# Designing a nanobody against a Bythopirellula DUF1549 domain-containing protein

The target is a DUF1549 domain-containing protein from Bythopirellula: MVALLCFCILPTNGQQSIGPDTQQGRQLSLKQQLTLGLKAVTPSDKEFIDLVVLRVEQGKLPRSLVDSTFLWARQRADAKSYSRSLRPMVYFKPGLIARTKKLHIEL

The starting nanobody, numbered sequentially along its chain, is: QVQLQESGGGLVQAGGSLRLSCAASGSTVSLELMGWYRQAPGKQRELVAVIIDTYPAYADSVKGRFTISRDNAKNTVYLQMDSLRPEDTAVYYCNAVPEGNPRLDYWGQGTQVTVSS

Computed backbone of the complex, before any changes:
């Protein structure tokens, strides 16, 4: 059994689910990931997510920063110290803004 | 250990304003997040507002009426509450989370806000 199927394999370059030349799938996946995972329900939340997705697509906002902030925001909202569930979006937006400012990345 | 002390609560008529303050003491580590929660009788504690560095976020029910701010030099967070409604009646709790330990929360003892009709 060839663990060689570990696939540095070219056809999945940037695509655990979608090919590299179909950026539409990855952007919809990122938008869906953020919308669902942050429980974004208001128009303001969705506008911010659209901005984030656009900046990642333009190469101006590192995807890794978005991903780490997303995971951090979810961990915060899932903490049981508050005795109730919170929407991770309330942490994601100010968290990402603060982190991008520290790195001199404009949103 | 961080100790949080709220002040500024009280009785106010609907449409009025109050400003809550929460001073943090005893911390040798930076507080990444500060915030305000509230709990009305018979209800679960709910988020009102949070602030990370100087960047705020709000619960939908208070957007446009409440403003959270922070004075990092004084380790103090504020909640300006305008256009108060009877539904805002609750005990308001200050919350803080240290940098580097996201599961550790500090809580104040709470301050009562009562908004009369």
């Amino acid at each position: 059994m060839v663990a060689l199927l570990c696939f540095c394999i070219l056809p999945t370059n940037g695509q655990q689910s979608i090919g590299p030349d179909t950026q539409q799938g990855r952007q919809l996946s990122l938008k869906q990931q953020l919308t669902l995972g942050l429980k974004a329900v208001t128009p303001s939340d969705k506008e911010f997510i659209d901005l984030v997705v656009l900046r990642v697509e333009q190469g101006k906002l590192p995807r890794s920063l978005v991903d780490s902030t997303f995971l951090w925001a979810r961990q915060r909202a899932d903490a049981k110290s508050y005795s109730r569930s919170l929407r991770p979006m309330v942490y994601f937006k100010p968290g990402l803004i603060a982190r991008t400012k520290k790195l001199h990345i404009e949103l | 250990q961080v100790q949080l002390q709220e002040s500024g609560g009280g009785l106010v008529q609907a449409g009025g304003s109050l400003r809550l303050s929460c001073a943090a003491s005893g911390s040798t580590v930076s507080l990444e997040l500060m915030g305000w929660y509230r709990q009305a009788p018979g209800k679960q504690r709910e988020l009102v507002a949070v602030i990370i560095d100087t960047y705020p976020a709000y619960a939908d029910s208070v957007k446009g009426r409440f403003t959270i701010s922070r004075d990092n030099a004084k380790n103090t967070v504020y909640l300006q509450m305008d256009s108060l409604r009877p539904e805002d009646t609750a005990v308001y709790y200050c919350n803080a989370v240290p940098e580097g330990n996201p599961r550790l929360d500090y809580w104040g003892q709470g301050t009562q806000v009562t908004v009369s009709s």

All structures and binding outcomes here come from computation, not measurement.

1. The first design makes the mutation Y55->R in the binder's CDR2, where the tyrosine lies against target P94, I97, A98 and K101. The result is a large predicted loss, and the starting sequence remains the incumbent. No reliable complex emerges. A likely reason is that arginine takes an aromatic ring off a mostly nonpolar patch and brings positive charge toward target K101.

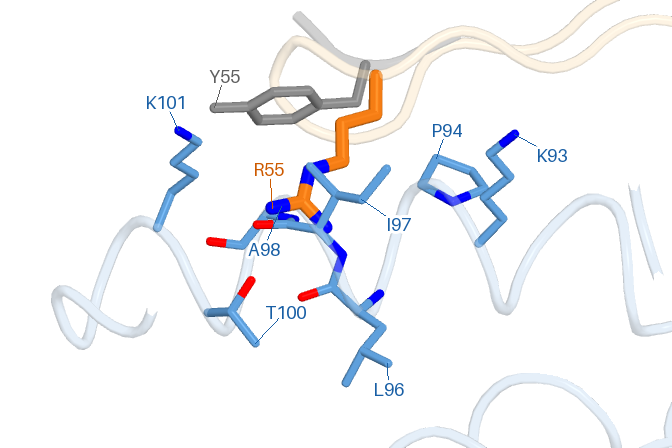
Y55->R is laid onto the earlier pose, with the old side chain gray, the new one orange, and target residues including P94, I97, A98 and K101 blue. In every panel, a dashed line is a polar contact in that particular model; some don't hold up in repeat predictions, and the text doesn't count them.

2. A57->S alters a CDR2 alanine that rests on target V90 and P94. This brings a predicted gain, and the design becomes the incumbent. Serine keeps both contacts and adds a hydrogen bond to the V90 backbone, while binder N95 gains one to target R76. The hydroxyl probably helps by reaching a polar partner with little added bulk.

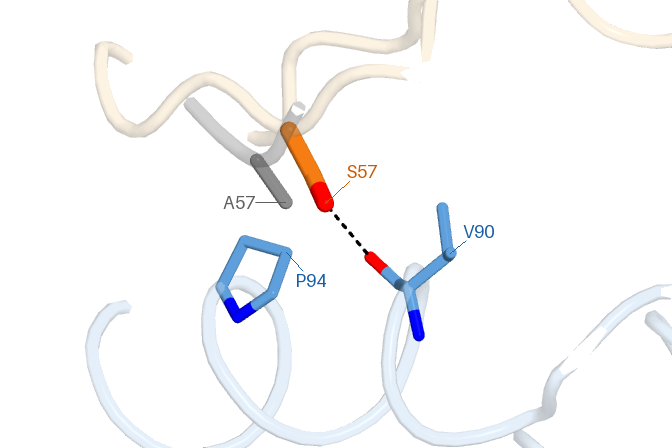
A57->S is shown with target V90 and P94.

3. S57->N replaces that serine, which touches target V90 and P94 and bonds to the V90 backbone. The prediction is essentially unchanged, so serine stays. Asparagine makes the same contacts, suggesting that either small polar group can serve. Elsewhere, binder E32 meets target W72, and binder N95 loses its bond to target R76.

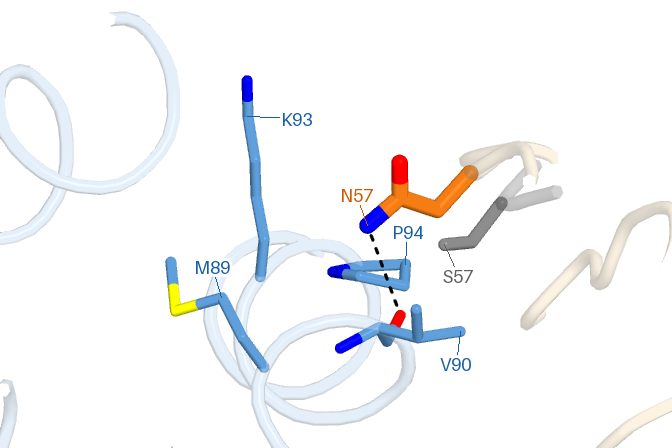
S57->N is shown with target M89, V90, K93 and P94.

4. D53->G removes a CDR2 side chain that only grazes target A98. A large predicted loss follows, and aspartate is kept. The variant has no dependable pose, and so faint a contact does not explain why. Glycine may loosen the loop that presents binder I52 and Y55.

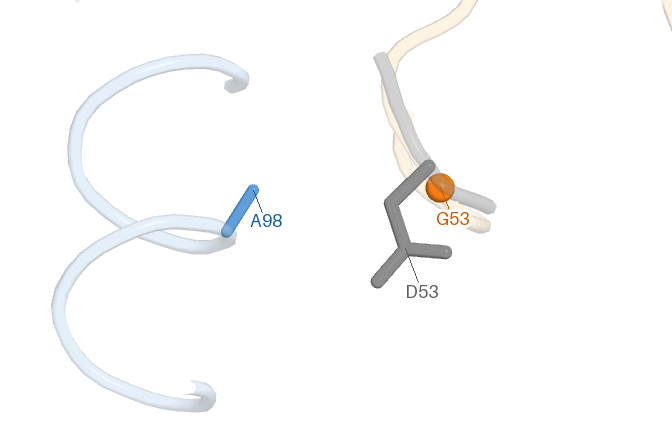
D53->G is laid onto the earlier pose beside target A98.

5. I52->K changes a CDR2 isoleucine that sits against target W72 and P94. The predicted loss is large, and the incumbent stands. The binder cannot be placed with confidence. Lysine would presumably have to shed water to put its charge between these rings, on a target face that is already basic.

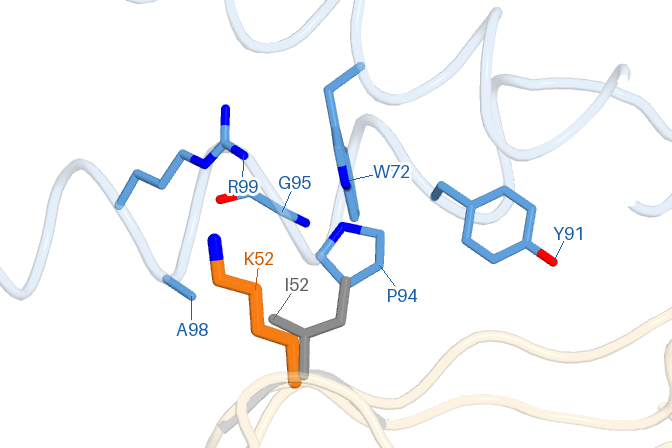
I52->K is laid onto the earlier pose near target W72, Y91, P94 and R99.

6. I52->R puts arginine in place of the same isoleucine, again at target W72 and P94. It too gives a large predicted loss and is dropped. There is no convincing complex to inspect, but the agreement with lysine suggests that a long, positive side chain is unwelcome here.

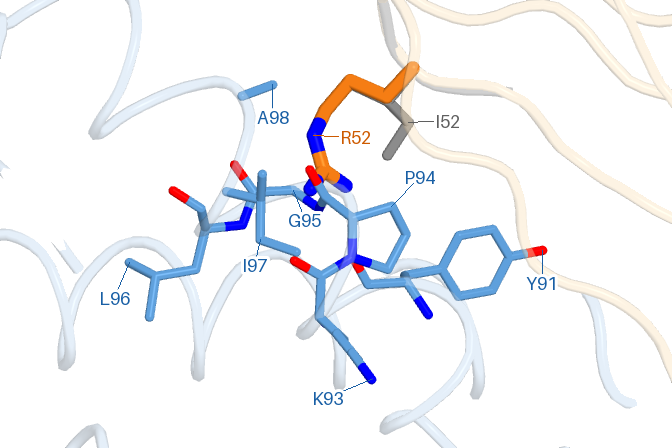
I52->R is laid onto the earlier pose near target Y91, P94, G95 and A98.

7. I52->F offers target W72 and P94 an aromatic ring in place of the isoleucine. The design is predicted to be about level with the incumbent, which is retained. Phenylalanine holds both contacts and also reaches target G95 and A98. Bulk alone therefore seems not to explain the two preceding losses, and touching more of the target is not automatically a benefit.

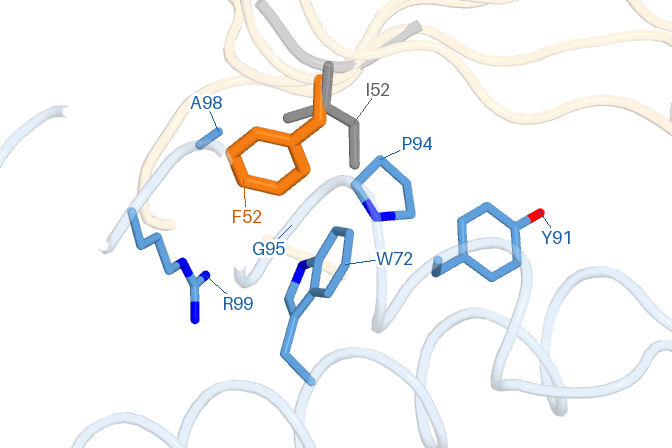
I52->F is shown with target W72, P94, G95 and A98.

8. L33->Y enlarges a CDR1 leucine that nestles against target W72 and Y91. The outcome is a large predicted loss, so leucine remains. No trustworthy pose is found. A rigid, larger ring may not fit where leucine meets the two target aromatics.

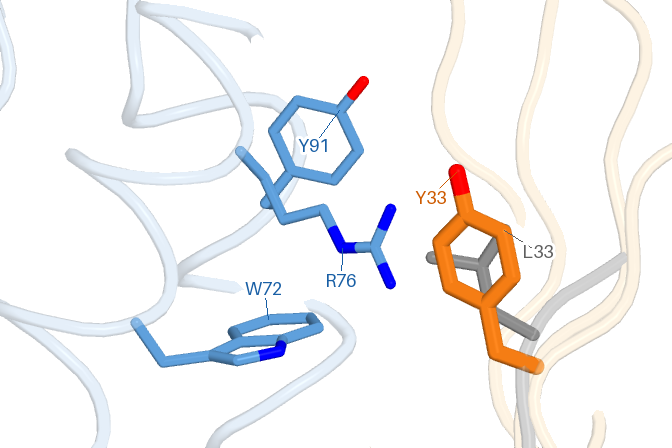
L33->Y is shown with target W72, R76 and Y91.

9. V97->D changes a CDR3 valine that just brushes target R76. The design earns a predicted gain and takes over as incumbent, carrying S57 and D97. Aspartate lies against R76 and forms salt bridges with both it and target K80. This charge pairing apparently outweighs two lost interactions, the contact of binder P102 with target W72 and the salt bridge from binder D105 to target R76.

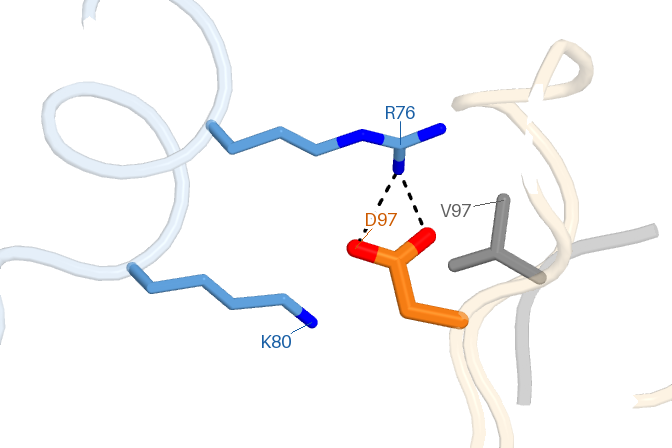
V97->D is shown with target R76 and K80.

10. P102->A replaces a CDR3 proline that now has only marginal contact with target R76. Proline is kept, because the mutation causes a large predicted loss. Alanine actually makes fuller contact with R76, so the contacts do not account for the result. Proline restricts the backbone and may hold CDR3 in a useful shape.

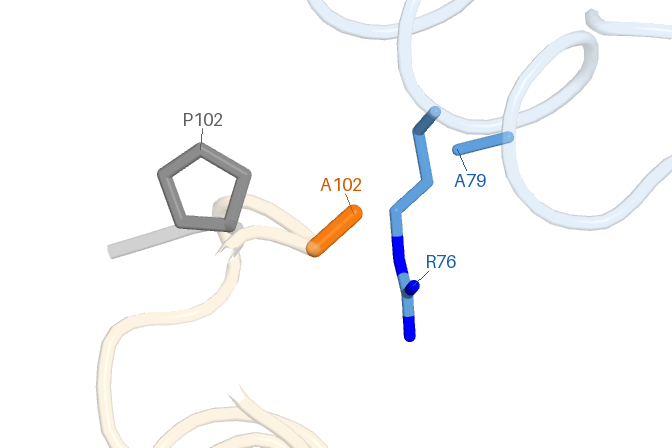
P102->A is shown with target R76 and A79.

11. G100->K adds a side chain to a CDR3 glycine that skims target R76. This yields a predicted loss and is not carried forward. Lysine finds no stable partner on the target. Its charge may be repelled by R76, or the loop may need a bend that glycine makes more easily.

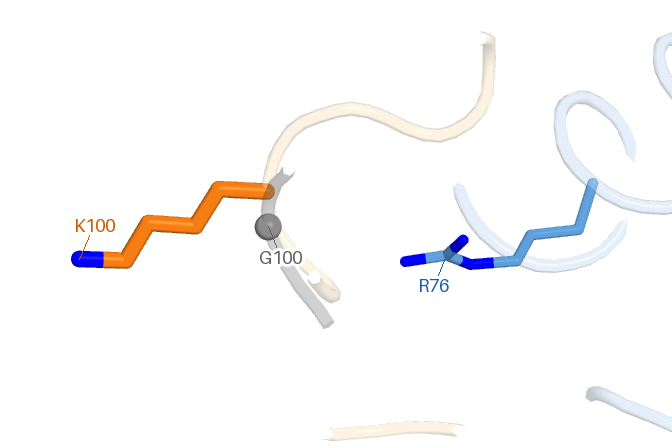
G100->K is shown with target R76.

12. D97->E lengthens the binder aspartate that bridges to target R76 and K80. The prediction shows neither gain nor loss, and aspartate stays. Glutamate preserves both salt bridges and the packing against R76, which suggests that negative charge matters more here than exact reach.

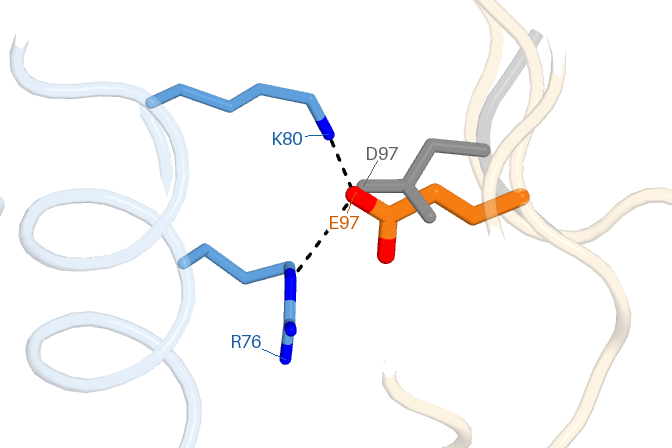
D97->E is shown with target R76 and K80.

13. Y55->E exchanges the binder tyrosine covering target P94, I97, A98 and K101 for an acid. A predicted loss leaves the incumbent in place. Glutamate still touches the first three and forms a salt bridge with K101, while binder I52 picks up target G95. The loss is milder than arginine's in design 1, consistent with a better charge match, but an ion pair seems a poor trade for the ring's broad surface.

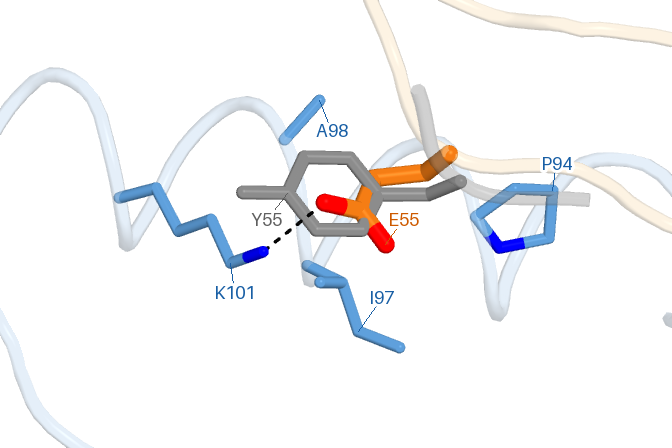
Y55->E is shown with target P94, I97, A98 and K101.

14. E99->Q neutralizes a CDR3 glutamate that scarcely reaches target K102. Predicted binding holds steady, and the mutation is not adopted. Glutamine has no persistent target contact, but binder E32 now forms a salt bridge with K102. Either the old contact contributes little or the new one makes up for it.

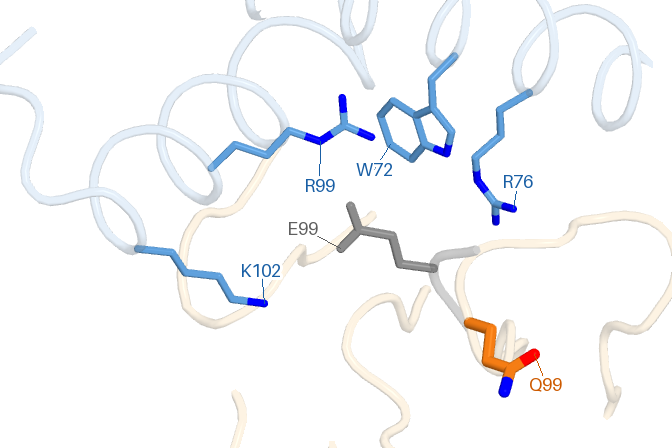
E99->Q is shown with target W72, R76, R99 and K102.

15. Y58->F takes the hydroxyl off a CDR2 tyrosine in glancing contact with target V90. The result is a predicted tie, so tyrosine remains. Phenylalanine touches V90 just as lightly, implying that the hydroxyl does little at the interface. Binder E32 pairs with target K102 and binder I52 meets target G95, without evident benefit.

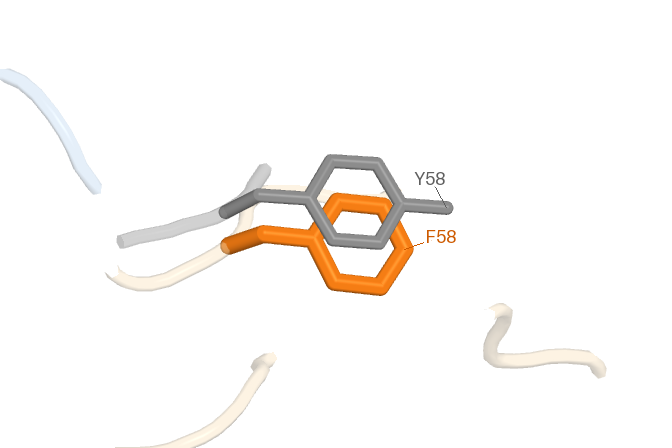
Y58->F is shown with no target residue near enough to draw.

16. S57->R puts a long, basic side chain where the binder's serine touches target V90 and P94 and bonds to the V90 backbone. The design suffers a large predicted loss and is set aside. Arginine keeps the packing, bonds to the backbone of target M89 and forms a salt bridge with target D45, but it also lies near the positive target R87. Binder D60 loses its salt bridge to R87, and binder Q44 leaves target Y82. New contacts from binder E32 and N101 to target R76, and from binder P102 to target Q75, do not rescue it. Repulsion and a shifted fit probably cost more than the added bonds return.

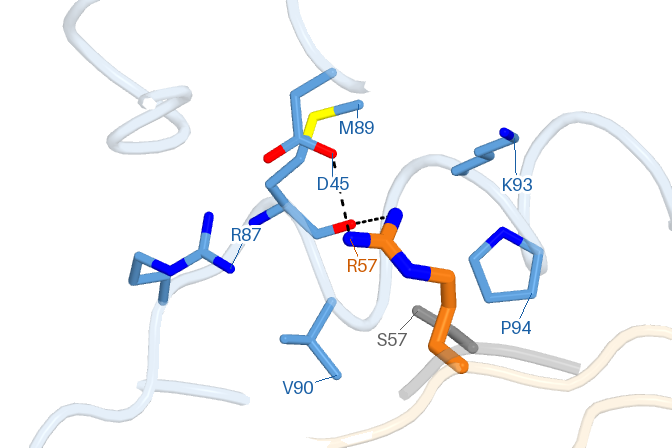
S57->R is shown with target D45, R87, M89, V90 and P94.

17. L33->F swaps the binder leucine at target W72 and Y91 for phenylalanine. The predicted loss is large, and leucine is retained. The ring touches target W72 and R76 but gives up Y91. Since tyrosine also fares badly, the likely problem is the size and shape of the ring, with or without a hydroxyl.

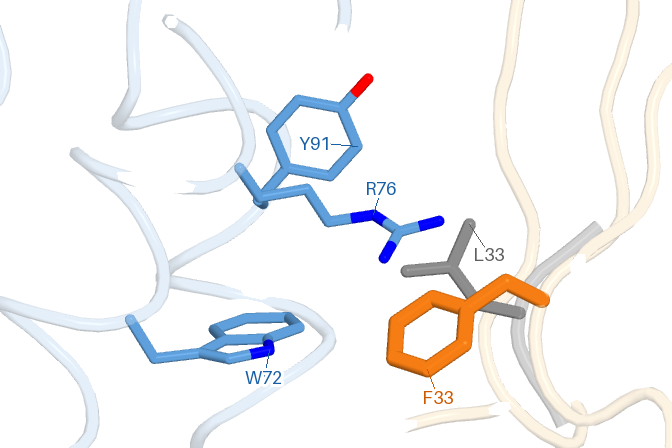
L33->F is shown with target W72, R76 and Y91.

18. S57->N returns, now in a binder carrying D97, and again replaces the serine at target V90 and P94. Once more there is no clear predicted change, and serine stays. Asparagine reproduces the packing and the bond to the V90 backbone, which may be what counts. Binder E32 gains a salt bridge to target R76, while binder Q44 and R45 leave target Y82 and binder D60 parts from target R87.

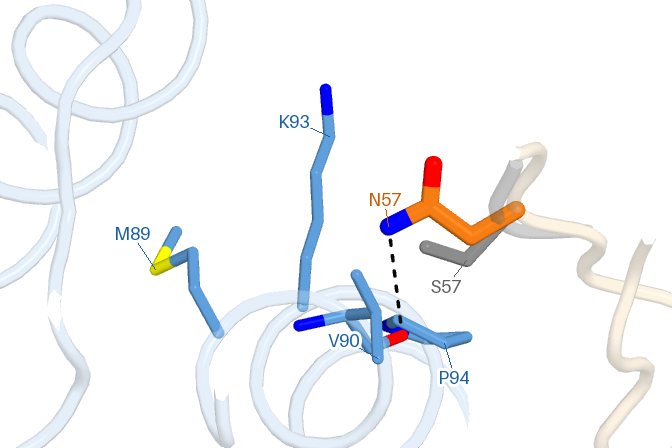
S57->N is shown among target M89, V90, K93 and P94.

19. I52->A shortens the binder isoleucine that contacts target W72 and P94. A predicted gain makes this design the incumbent. Alanine touches only P94, while binder E32 now lies against W72 and forms a salt bridge with target R99. Binder W107 loses its contact with target Y82. The smaller side chain plausibly makes room for E32, so the benefit may arise through a neighbor.

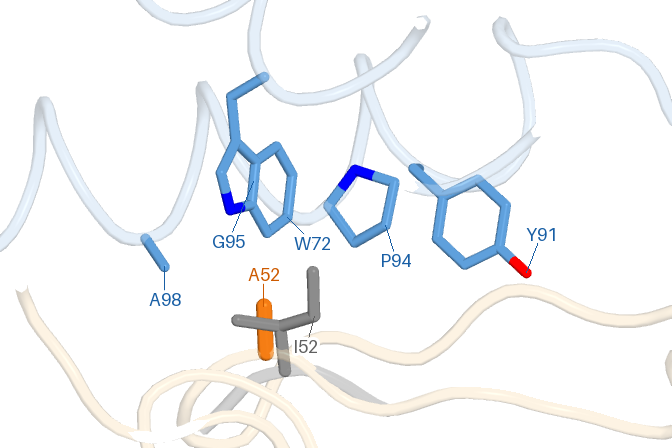
I52->A is shown with target W72, Y91, P94, G95 and A98.

The best design overall combines I52->A, A57->S and V97->D, with a confidently modelled interface and a large predicted gain over the start. Its sequence is: QVQLQESGGGLVQAGGSLRLSCAASGSTVSLELMGWYRQAPGKQRELVAVIADTYPSYADSVKGRFTISRDNAKNTVYLQMDSLRPEDTAVYYCNADPEGNPRLDYWGQGTQVTVSS

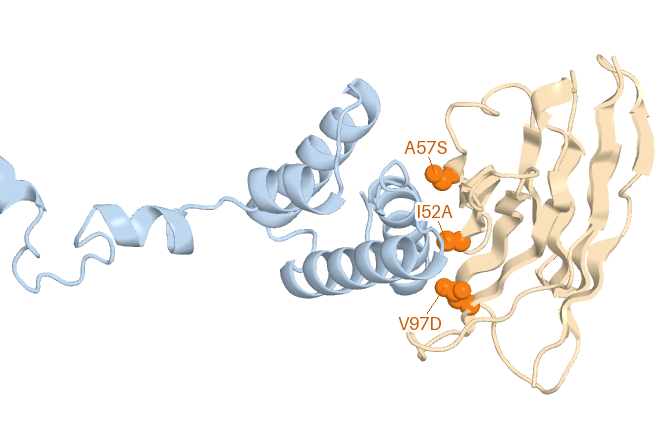
The whole final complex shows the target in pale blue, the binder in pale orange, and the side chains that differ from the start as orange spheres.

The predictions favor a binder that covers the target's nonpolar patch and meets the nearby basic residues with acids. Binder position 97 is the clearest case of charge pairing, with either aspartate or glutamate bridging target R76 and K80. In the final model, binder E32, E99 and D105 also pair with target R99, K102 and K80 respectively, although the charge on E99 appears dispensable where it is tested.

On the nonpolar patch, the predictions favor leucine at binder position 33 against target W72 and Y91, and tyrosine at binder position 55 across target P94, I97, A98 and K101. Binder position 52 does best with alanine, though it tolerates larger nonpolar groups. Position 57 prefers a compact polar residue, serine or asparagine, that can bond to the backbone of target V90. Binder Y37, L47 and V50 add contacts around target V90 and Y91, but no mutation probes them.

The predictions disfavor positive side chains at binder positions 52, 55, 57 and 100, aromatic rings at 33, and trading the ring at 55 for a salt bridge. They also favor keeping binder D53 and P102, which touch the target only lightly when tested but may shape the loops that carry the interface.